User: What chemical problem does this site on the Peptidase C39-like domain-containing protein from Nocardioides pose?

Target: MNPWDQPLRQPNQQTCGAAVLVVARMLNDPAYRDRVATVDDFRDETLAMHRRTTSGVDVLGRLQLPWPRALGTPPWAVANQMTGSSGAQGATYAPHLVTPWRRTDALEQIKSAADAGHVVPLFVGSRWLPRHVVLVLDADLTVYDPARGVRDRIEPDRFVEGDVSVSGWSRPWFTVLPD

Starting minibinder: NAAELLAEQYRILFALLRIAFEKEAEDDDDDENLGIALKIAMFNNMQTMQRLREELEEEERRRRR

Folding the sequences together gives this model.
């Protein structure tokens, strides 16, 4: 289905990263987008993605779970899934930290990736914690916000100031960029 | 030994997160530098864990030959 014809909301507060990954795959893979035919299909895909990205930590059978469930999908799991779903683009994604002195550079990197046709997961949160994930869709900072299931816009100046105002979160934390 | 090092990194990450959750609940505006330090420490810890996971996966591939 077209992801913009109806809200595609995250099933719960822990699945924002998973919802971003499902939408990113729908945008990168038309055959997959056609298989996600209904909102119920999207919900099922998002829950499956969440299990896949949070259970991979237990694959070795001896590792502690490194990421609290309250924070959802960790940034390296997001990067791994974006790399695997980049399709014909063949991009390798990696997470990057956004500190106050790197915000301008991070913004330019997002715009450059978007201009090259990539979508970019962006972690946002409070001063203390990464709390939410959105998907940057273009160089104008149109984003998919899974909390509302719809598109929104980040003002570039607010990004640089550390005040992005997305679903009540102000601080950019991580960008997940094609390298 | 990479598994033991990874478990230690998980303990460190949870300790950093516990501090961050407590600070967020306090809504304390006076600790901007601590917030930045915690963010950097968490990211460095996550990068170390990713490297250790890659080492464990490589070790497992070698054992299966």
């Amino acid at each position: 289905m077209n992801p913009w014809d109806q809200p595609l909301r995250q099933p719960n507060q822990q699945t924002c990263g998973a919802a971003v990954l499902v939408v990113a795959r729908m945008l990168n893979d038309p055959a997959y987008r056609d298989r996600v035919a209904t909102v119920d299909d999207f919900r099922d895909e998002t829950l499956a993605m969440h299990r896949r990205t949070t259970s991979g930590v237990d694959v070795l059978g001896r590792l502690q779970l490194p990421w609290p469930r309250a924070l959802g999908t960790p940034p390296w799991a997001v990067a791994n899934q974006m790399t695997g779903s980049s399709g014909a683009q063949g991009a390798t994604y990696a997470p990057h930290l956004v500190t106050p002195w790197r915000r301008t550079d991070a913004l330019e990197q997002i715009k450059s990736a978007a201009d090259a046709g990539h979508v970019v997961p962006l972690f946002v949160g409070s001063r203390w914690l990464p709390r939410h994930v959105v998907l940057v869709l273009d160089a104008d900072l149109t984003v998919y916000d899974p909390a509302r299931g719809v598109r929104d816009r980040i003002e570039p100046d607010r990004f640089v100031e550390g005040d992005v105002s997305v679903s009540g979160w102000s601080r950019p934390w991580f960008t997940v960029l094609p390298d | 030994n990479a598994a033991e090092l990874l478990a230690e990194q998980y303990r460190i990450l949870f300790a950093l997160l516990r501090i961050a959750f407590e600070k967020e609940a306090e809504d304390d505006d006076d600790d901007e530098n601590l917030g930045i330090a915690l963010k950097i420490a968490m990211f460095n810890n996550m990068q170390t864990m990713q490297r250790l996971r890659e080492e464990l996966e490589e070790e497992e591939r070698r054992r299966r030959r």

Expert: The site mixes tryptophans, leucines and prolines with arginines, much of it on loops. A binder has to cover oily surface while accommodating charges and exposed backbone. This one uses two helices joined by an acidic loop. All structures and binding effects here are computed predictions, not measurements.

User: The first trial is E32D+G35Y, on the binder's second helix. What happens?

Expert: Predicted binding is about unchanged, so the starting design remains the current lead. The shorter D32 keeps a salt bridge to target R127 but loses the one to R171. Y35 lies against target R127 and W128, which glycine only grazes. Gain and loss may cancel.

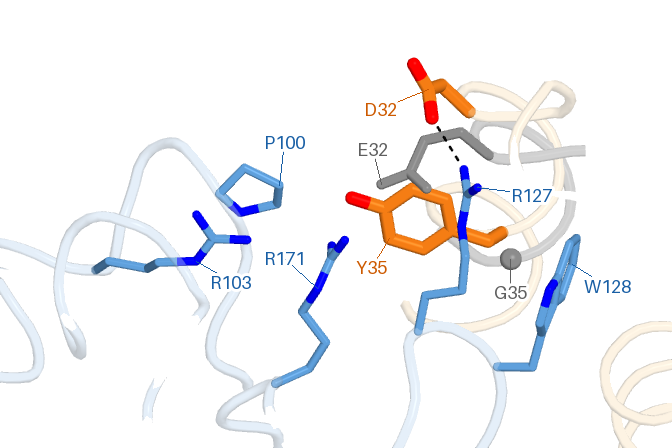
G35Y and E32D near target R127, W128 and R171, with old side chains gray, new ones orange and target residues blue. In every panel, a dashed line is a polar contact in that particular model; the text counts only contacts that most of the models share.

User: What about L34E+R53K, on the same helix?

Expert: The predicted effect is positive, and both mutations enter the current lead. E34 touches target W128, as leucine does. While R53 has no consistent partner, K53 rests against target L63 and L65, and binder Q50 also reaches L65. Lysine's slimmer chain may suit these leucines, though neither mutation is tested alone.

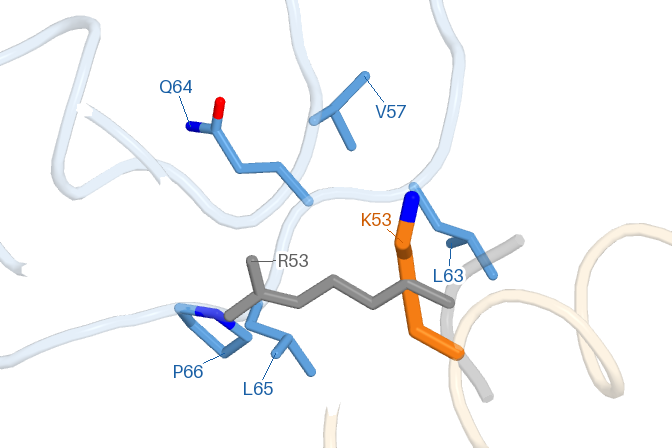
R53K beside target L63, Q64 and L65.

User: And D29G+G35A, in the loop and second helix?

Expert: The model sees little difference, and the current lead stays. G29 gives up a salt bridge to target R127 but preserves the backbone hydrogen bond. A35 adds contact with target R127 and W128, with no net benefit for the pair.

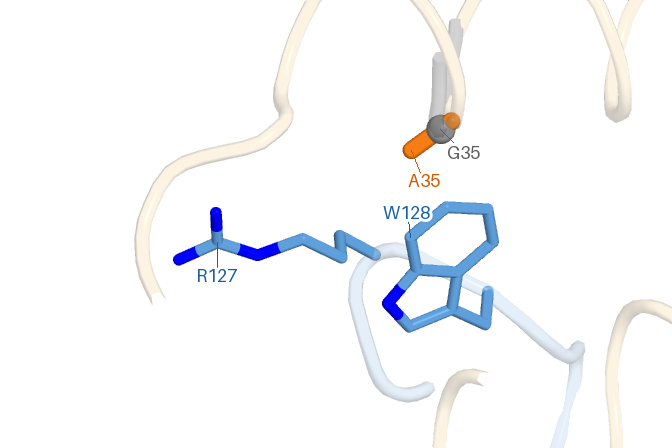
G35A beside target R127 and W128.

User: How does F21M+E32D+E57A fare?

Expert: It is less likely to bind, by the model, and is dropped. On the first helix, M21 keeps target L129 but loses phenylalanine's contact with L71. D32 forms neither salt bridge to target R127 and R171, and A57 nearly loses target L63. Since E32D is tolerated in the first trial, it may not explain the decline alone.

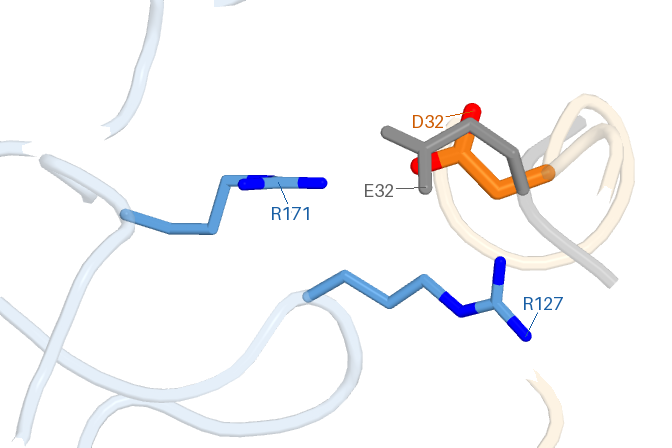
E32D near target R127 and R171.

User: What does L17I+K39E+K53H do?

Expert: The predicted effect is strongly negative, so nothing carries forward. Binder K39 lies along target L97 and W173 and hydrogen-bonds to the backbone of V98 and P172. Glutamate cannot donate those bonds, and pairs with target R127 and R171 as the binder repositions. I17 trades target W67 for L71, and H53 leaves the target leucines for W76. The new salt bridges apparently cannot compensate.

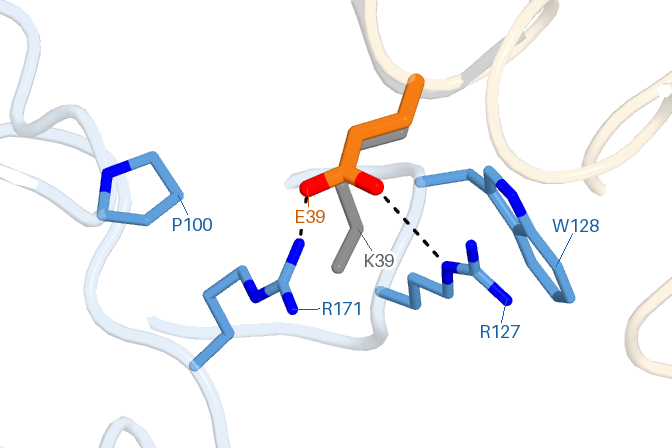
K39E near target R127 and R171, with the old binder overlaid on the new pose.

User: Next is A20G+D29G+F43W.

Expert: This design is much more likely to bind, by the model, and becomes the current lead with all three mutations. W43 occupies phenylalanine's place among target P95, H96, L97 and F174, where its larger ring plausibly covers more surface. G20 draws back from target W128 and L129, and G29 retains its backbone bond to R127. Binder K53 gains a hydrogen bond to the backbone of target L63. W43 is an appealing explanation, but no variant isolates it.

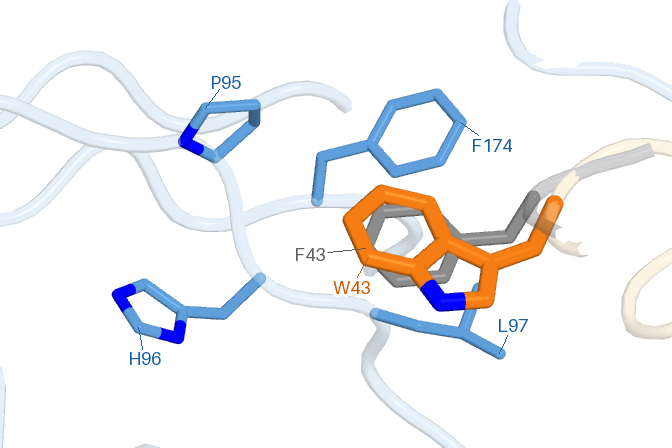
F43W among target P95, H96, L97 and F174.

User: What comes of E24D+I36L+K39L?

Expert: The effect is predicted to be sharply negative, and the current lead stands. D24 preserves glutamate's hydrogen bond to target S126 and salt bridge to R131. L36 adds target T99 and W173 to its neighbors. L39 finds hydrophobic partners but cannot make lysine's bonds to the target backbone, and binder E32 swaps target R127 and R171 for R103. Those lost polar links are the likeliest cost.

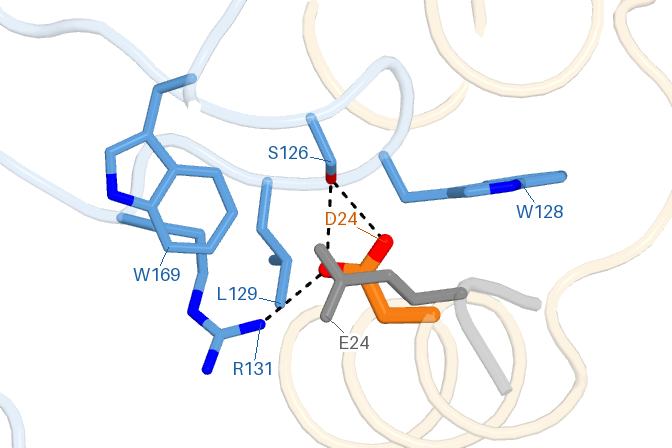
E24D beside target S126, W128 and R131.

User: And L17M+F21A+G29E?

Expert: The predicted effect is neutral, leaving the current lead in place. A21 largely gives up target L129, but M17 reaches it while keeping W67, so methionine may cover for the missing ring. E29 loses the backbone bond to target R127.

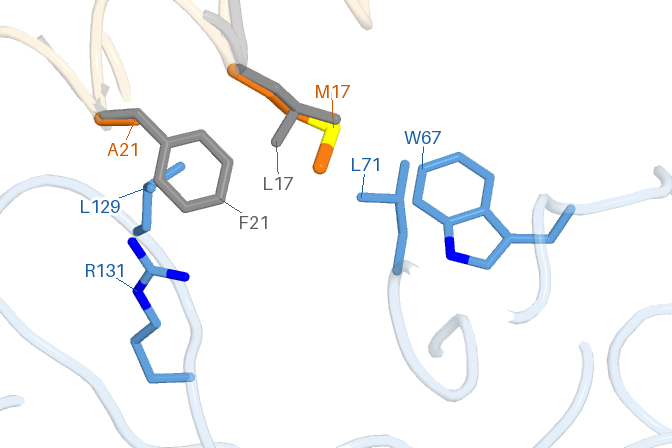
L17M and F21A near target W67, L71 and L129.

User: What about Y10F+E57Q, one on each helix?

Expert: By the model, it is far less likely to bind, and it is set aside. Y10 rests on target L65 and P66 and hydrogen-bonds to the P66 backbone, while E57 bonds to the backbone of target L63. Neither replacement holds a lasting contact, and binder K53 loses its L63 bond too. These small chemical changes seem to release that whole end of the interface.

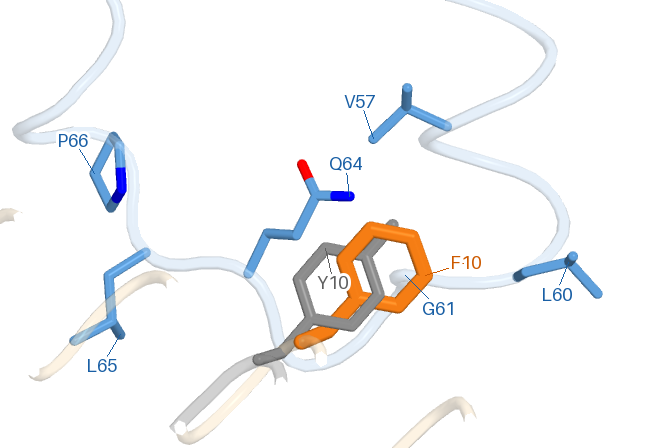
Y10F beside target L65 and P66.

User: How does G20D+K23L+E57S turn out?

Expert: The predicted effect is heavily negative, so the current lead is kept. The model cannot place this binder reliably, leaving no new contacts to interpret. Aspartate might be unwelcome where G20 skirts target W128 and L129. The mutations also remove K23, which touches target W128, and E57, which bonds to L63.

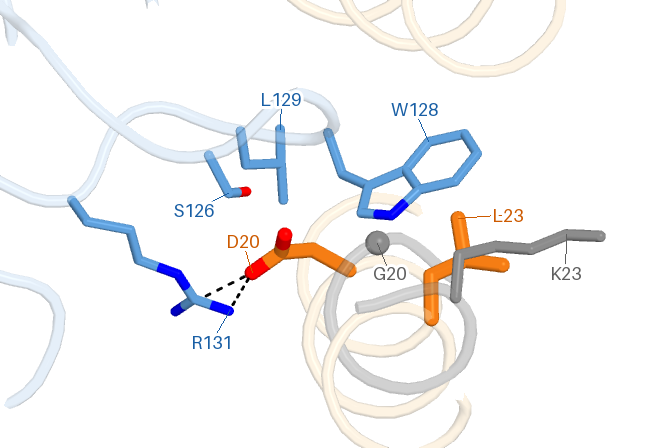
G20D and K23L with target W128 and L129.

User: And I40V+E60I, on the second helix?

Expert: Binding is about as likely as before, by the model, and neither is adopted. The smaller V40 loses target W101 and only brushes L97. I60 just reaches target L63, where glutamate has no regular partner. Binder E32 also loses its bridge to target R127, so these contacts appear to have some slack.

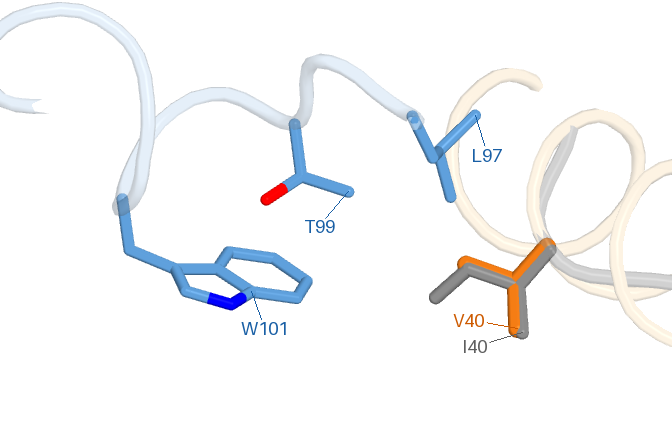
I40V near target L97, T99 and W101.

User: What happens with K23L+K53Y?

Expert: The predicted effect is negative, and the pair is discarded. L23 still meets target W128. Y53 spreads across target L63 through P66, with its hydrogen bond going to the backbone of Q64 instead of L63. Binder L38 loses target W128 and E32 loses R127, though other polar links form. The contacts offer no clear cause.

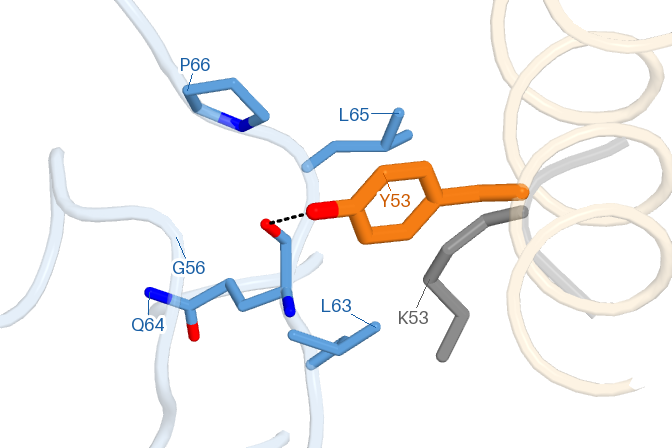
K53Y along target L63, Q64, L65 and P66.

User: Next, L17A+G29P+E34R.

Expert: The model rates it less likely to bind, so the current lead holds. A17 touches target P68 in place of W67. P29, lacking an amide hydrogen, loses the backbone bond to target R127, while R34 keeps W128. Binder Y10 and E57 also lose their bonds to the target backbone, which may matter more than the local changes.

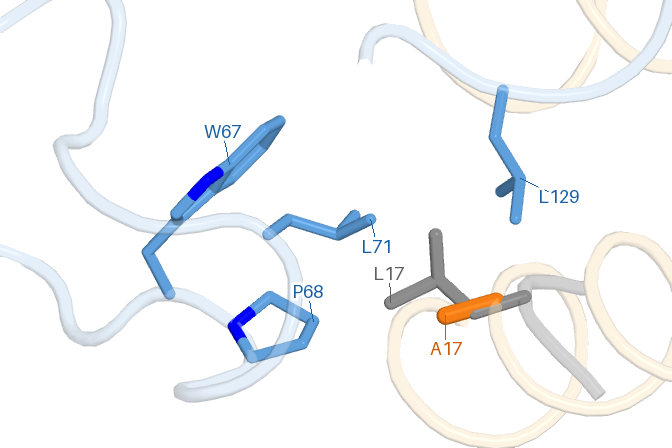
L17A near target W67 and P68.

User: What about G20I+E34F+K39W?

Expert: A large negative effect is predicted, and none is retained. I20 contacts target W128 and L129, and F34 keeps W128. W39 lies among target W67, P130, W173 and F174, exchanging lysine's backbone bonds for one to W128. The binder settles differently, and its Y10 loses target L65 and the P66 bond. The added bulk seems to disturb the fit.

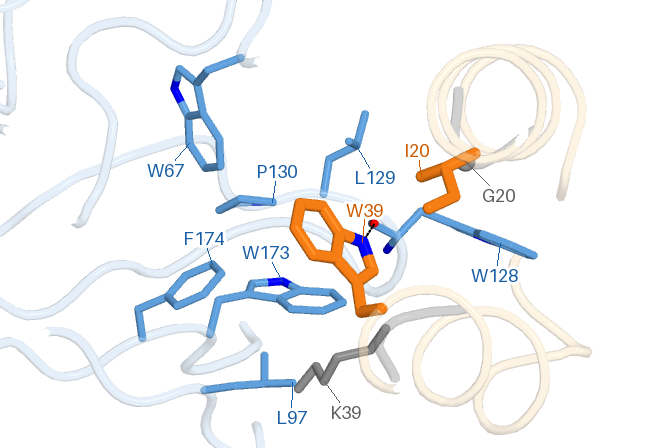
K39W and G20I near target W128, L129 and W173.

User: And L5R+F21A+K23A, all on the first helix?

Expert: The predicted effect is negative, so the current lead is unchanged. Position 5 stays clear of the target either way, and A23 still touches target W128. A21 nearly loses target L129, this time without M17 to cover it. That may contribute, as may binder K53 losing its bond to target L63.

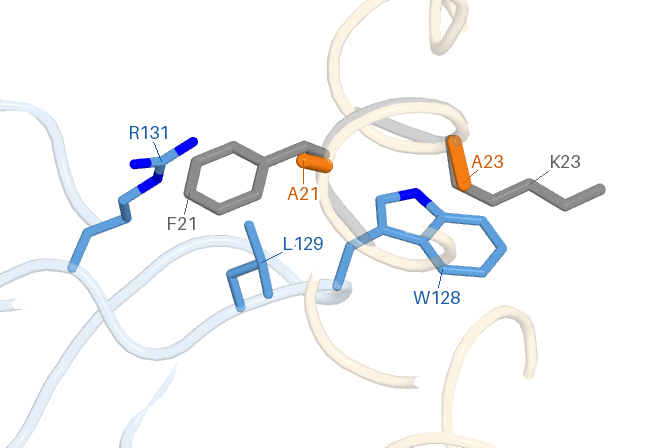
F21A and K23A near target W128 and L129.

User: How does F21H+M46F do?

Expert: It comes out less likely to bind in the model and is not kept. H21 maintains contact with target L129 but is more polar than phenylalanine. F46 keeps target W76 and trades F174 for P95. Flexible methionine may fit better between the target's rings, but either mutation could be responsible.

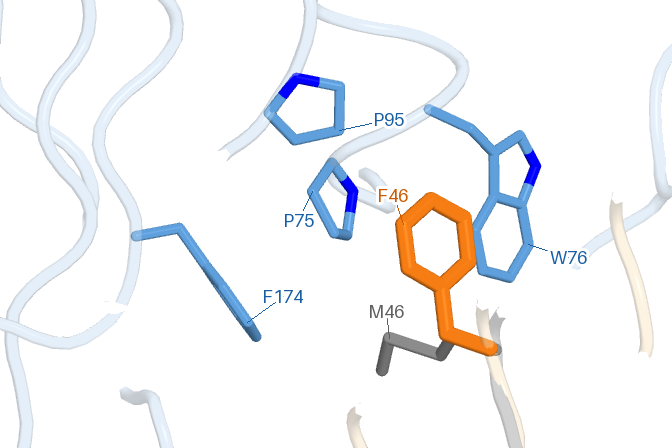
M46F among target W76, P95 and F174.

User: What does L6F+E24V+G35E do?

Expert: The predicted effect is very negative, and the current lead remains. No dependable binding arrangement emerges, so explanations are tentative. Valine cannot reproduce E24's hydrogen bond to target S126 or salt bridge to R131. F6 enlarges a residue touching target L65, and E35 adds charge where glycine passes target R127 and W128.

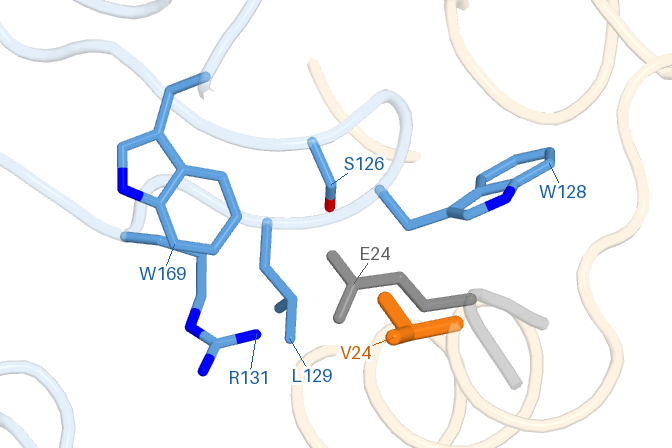
E24V with target S126, W128 and R131.

User: And Y10Q+E32Y+L56M?

Expert: It is much less likely to bind, by the model, and is not taken forward. Q10 still touches target P66 but loses L65 and the backbone bond. Y32 forfeits the salt bridges to target R127 and R171, while M56, like leucine, only skims L63. Alongside Y10F, this suggests that position 10 benefits from both ring and hydroxyl.

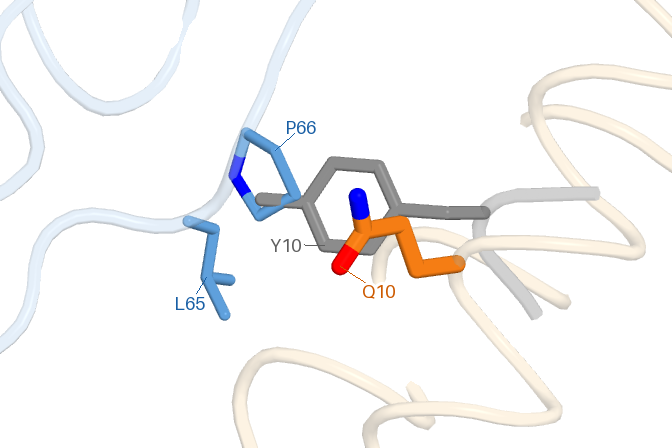
Y10Q beside target L65 and P66.

User: Which design is best overall?

Expert: The one from the sixth trial, carrying A20G+D29G+L34E+F43W+R53K. It has a confidently modelled interface and is predicted to be far more likely to bind than the start.

Final design: NAAELLAEQYRILFALLRIGFEKEAEDDGDDENEGIALKIAMWNNMQTMQRLKEELEEEERRRRR

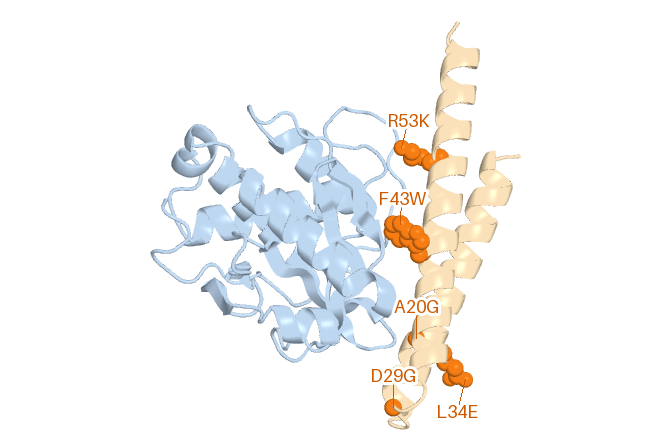
The final complex, with the target pale blue, the binder pale orange and side chains that differ from the start as orange spheres.

User: What does this target want from a binder?

Expert: The predictions favor hydrophobic coverage held in place by specific polar bonds, though every trial combines mutations, so individual roles are inferred.

At the center, they favor binder W43 against target P95, H96, L97 and F174, with M46 between W76 and F174. On the first helix, binder L17 covers target W67, and F21, or possibly M17, covers L129.

The favored polar anchors are binder K39 at the backbone of target V98 and P172, Y10 at the backbone of P66, and K53 and E57 at the backbone of L63. An acid at binder position 24 suits target S126 and R131. Binder E32 pairs with target R127 and R171, although losing one bridge can be tolerated, and positions 29, 35, 40 and 60 allow some variation.

The predictions argue against replacing K39 or Y10, removing the acid at 24 or 57, or putting bulk or charge at 20. They do not favor extra hydrophobic contact that comes at the expense of those anchors.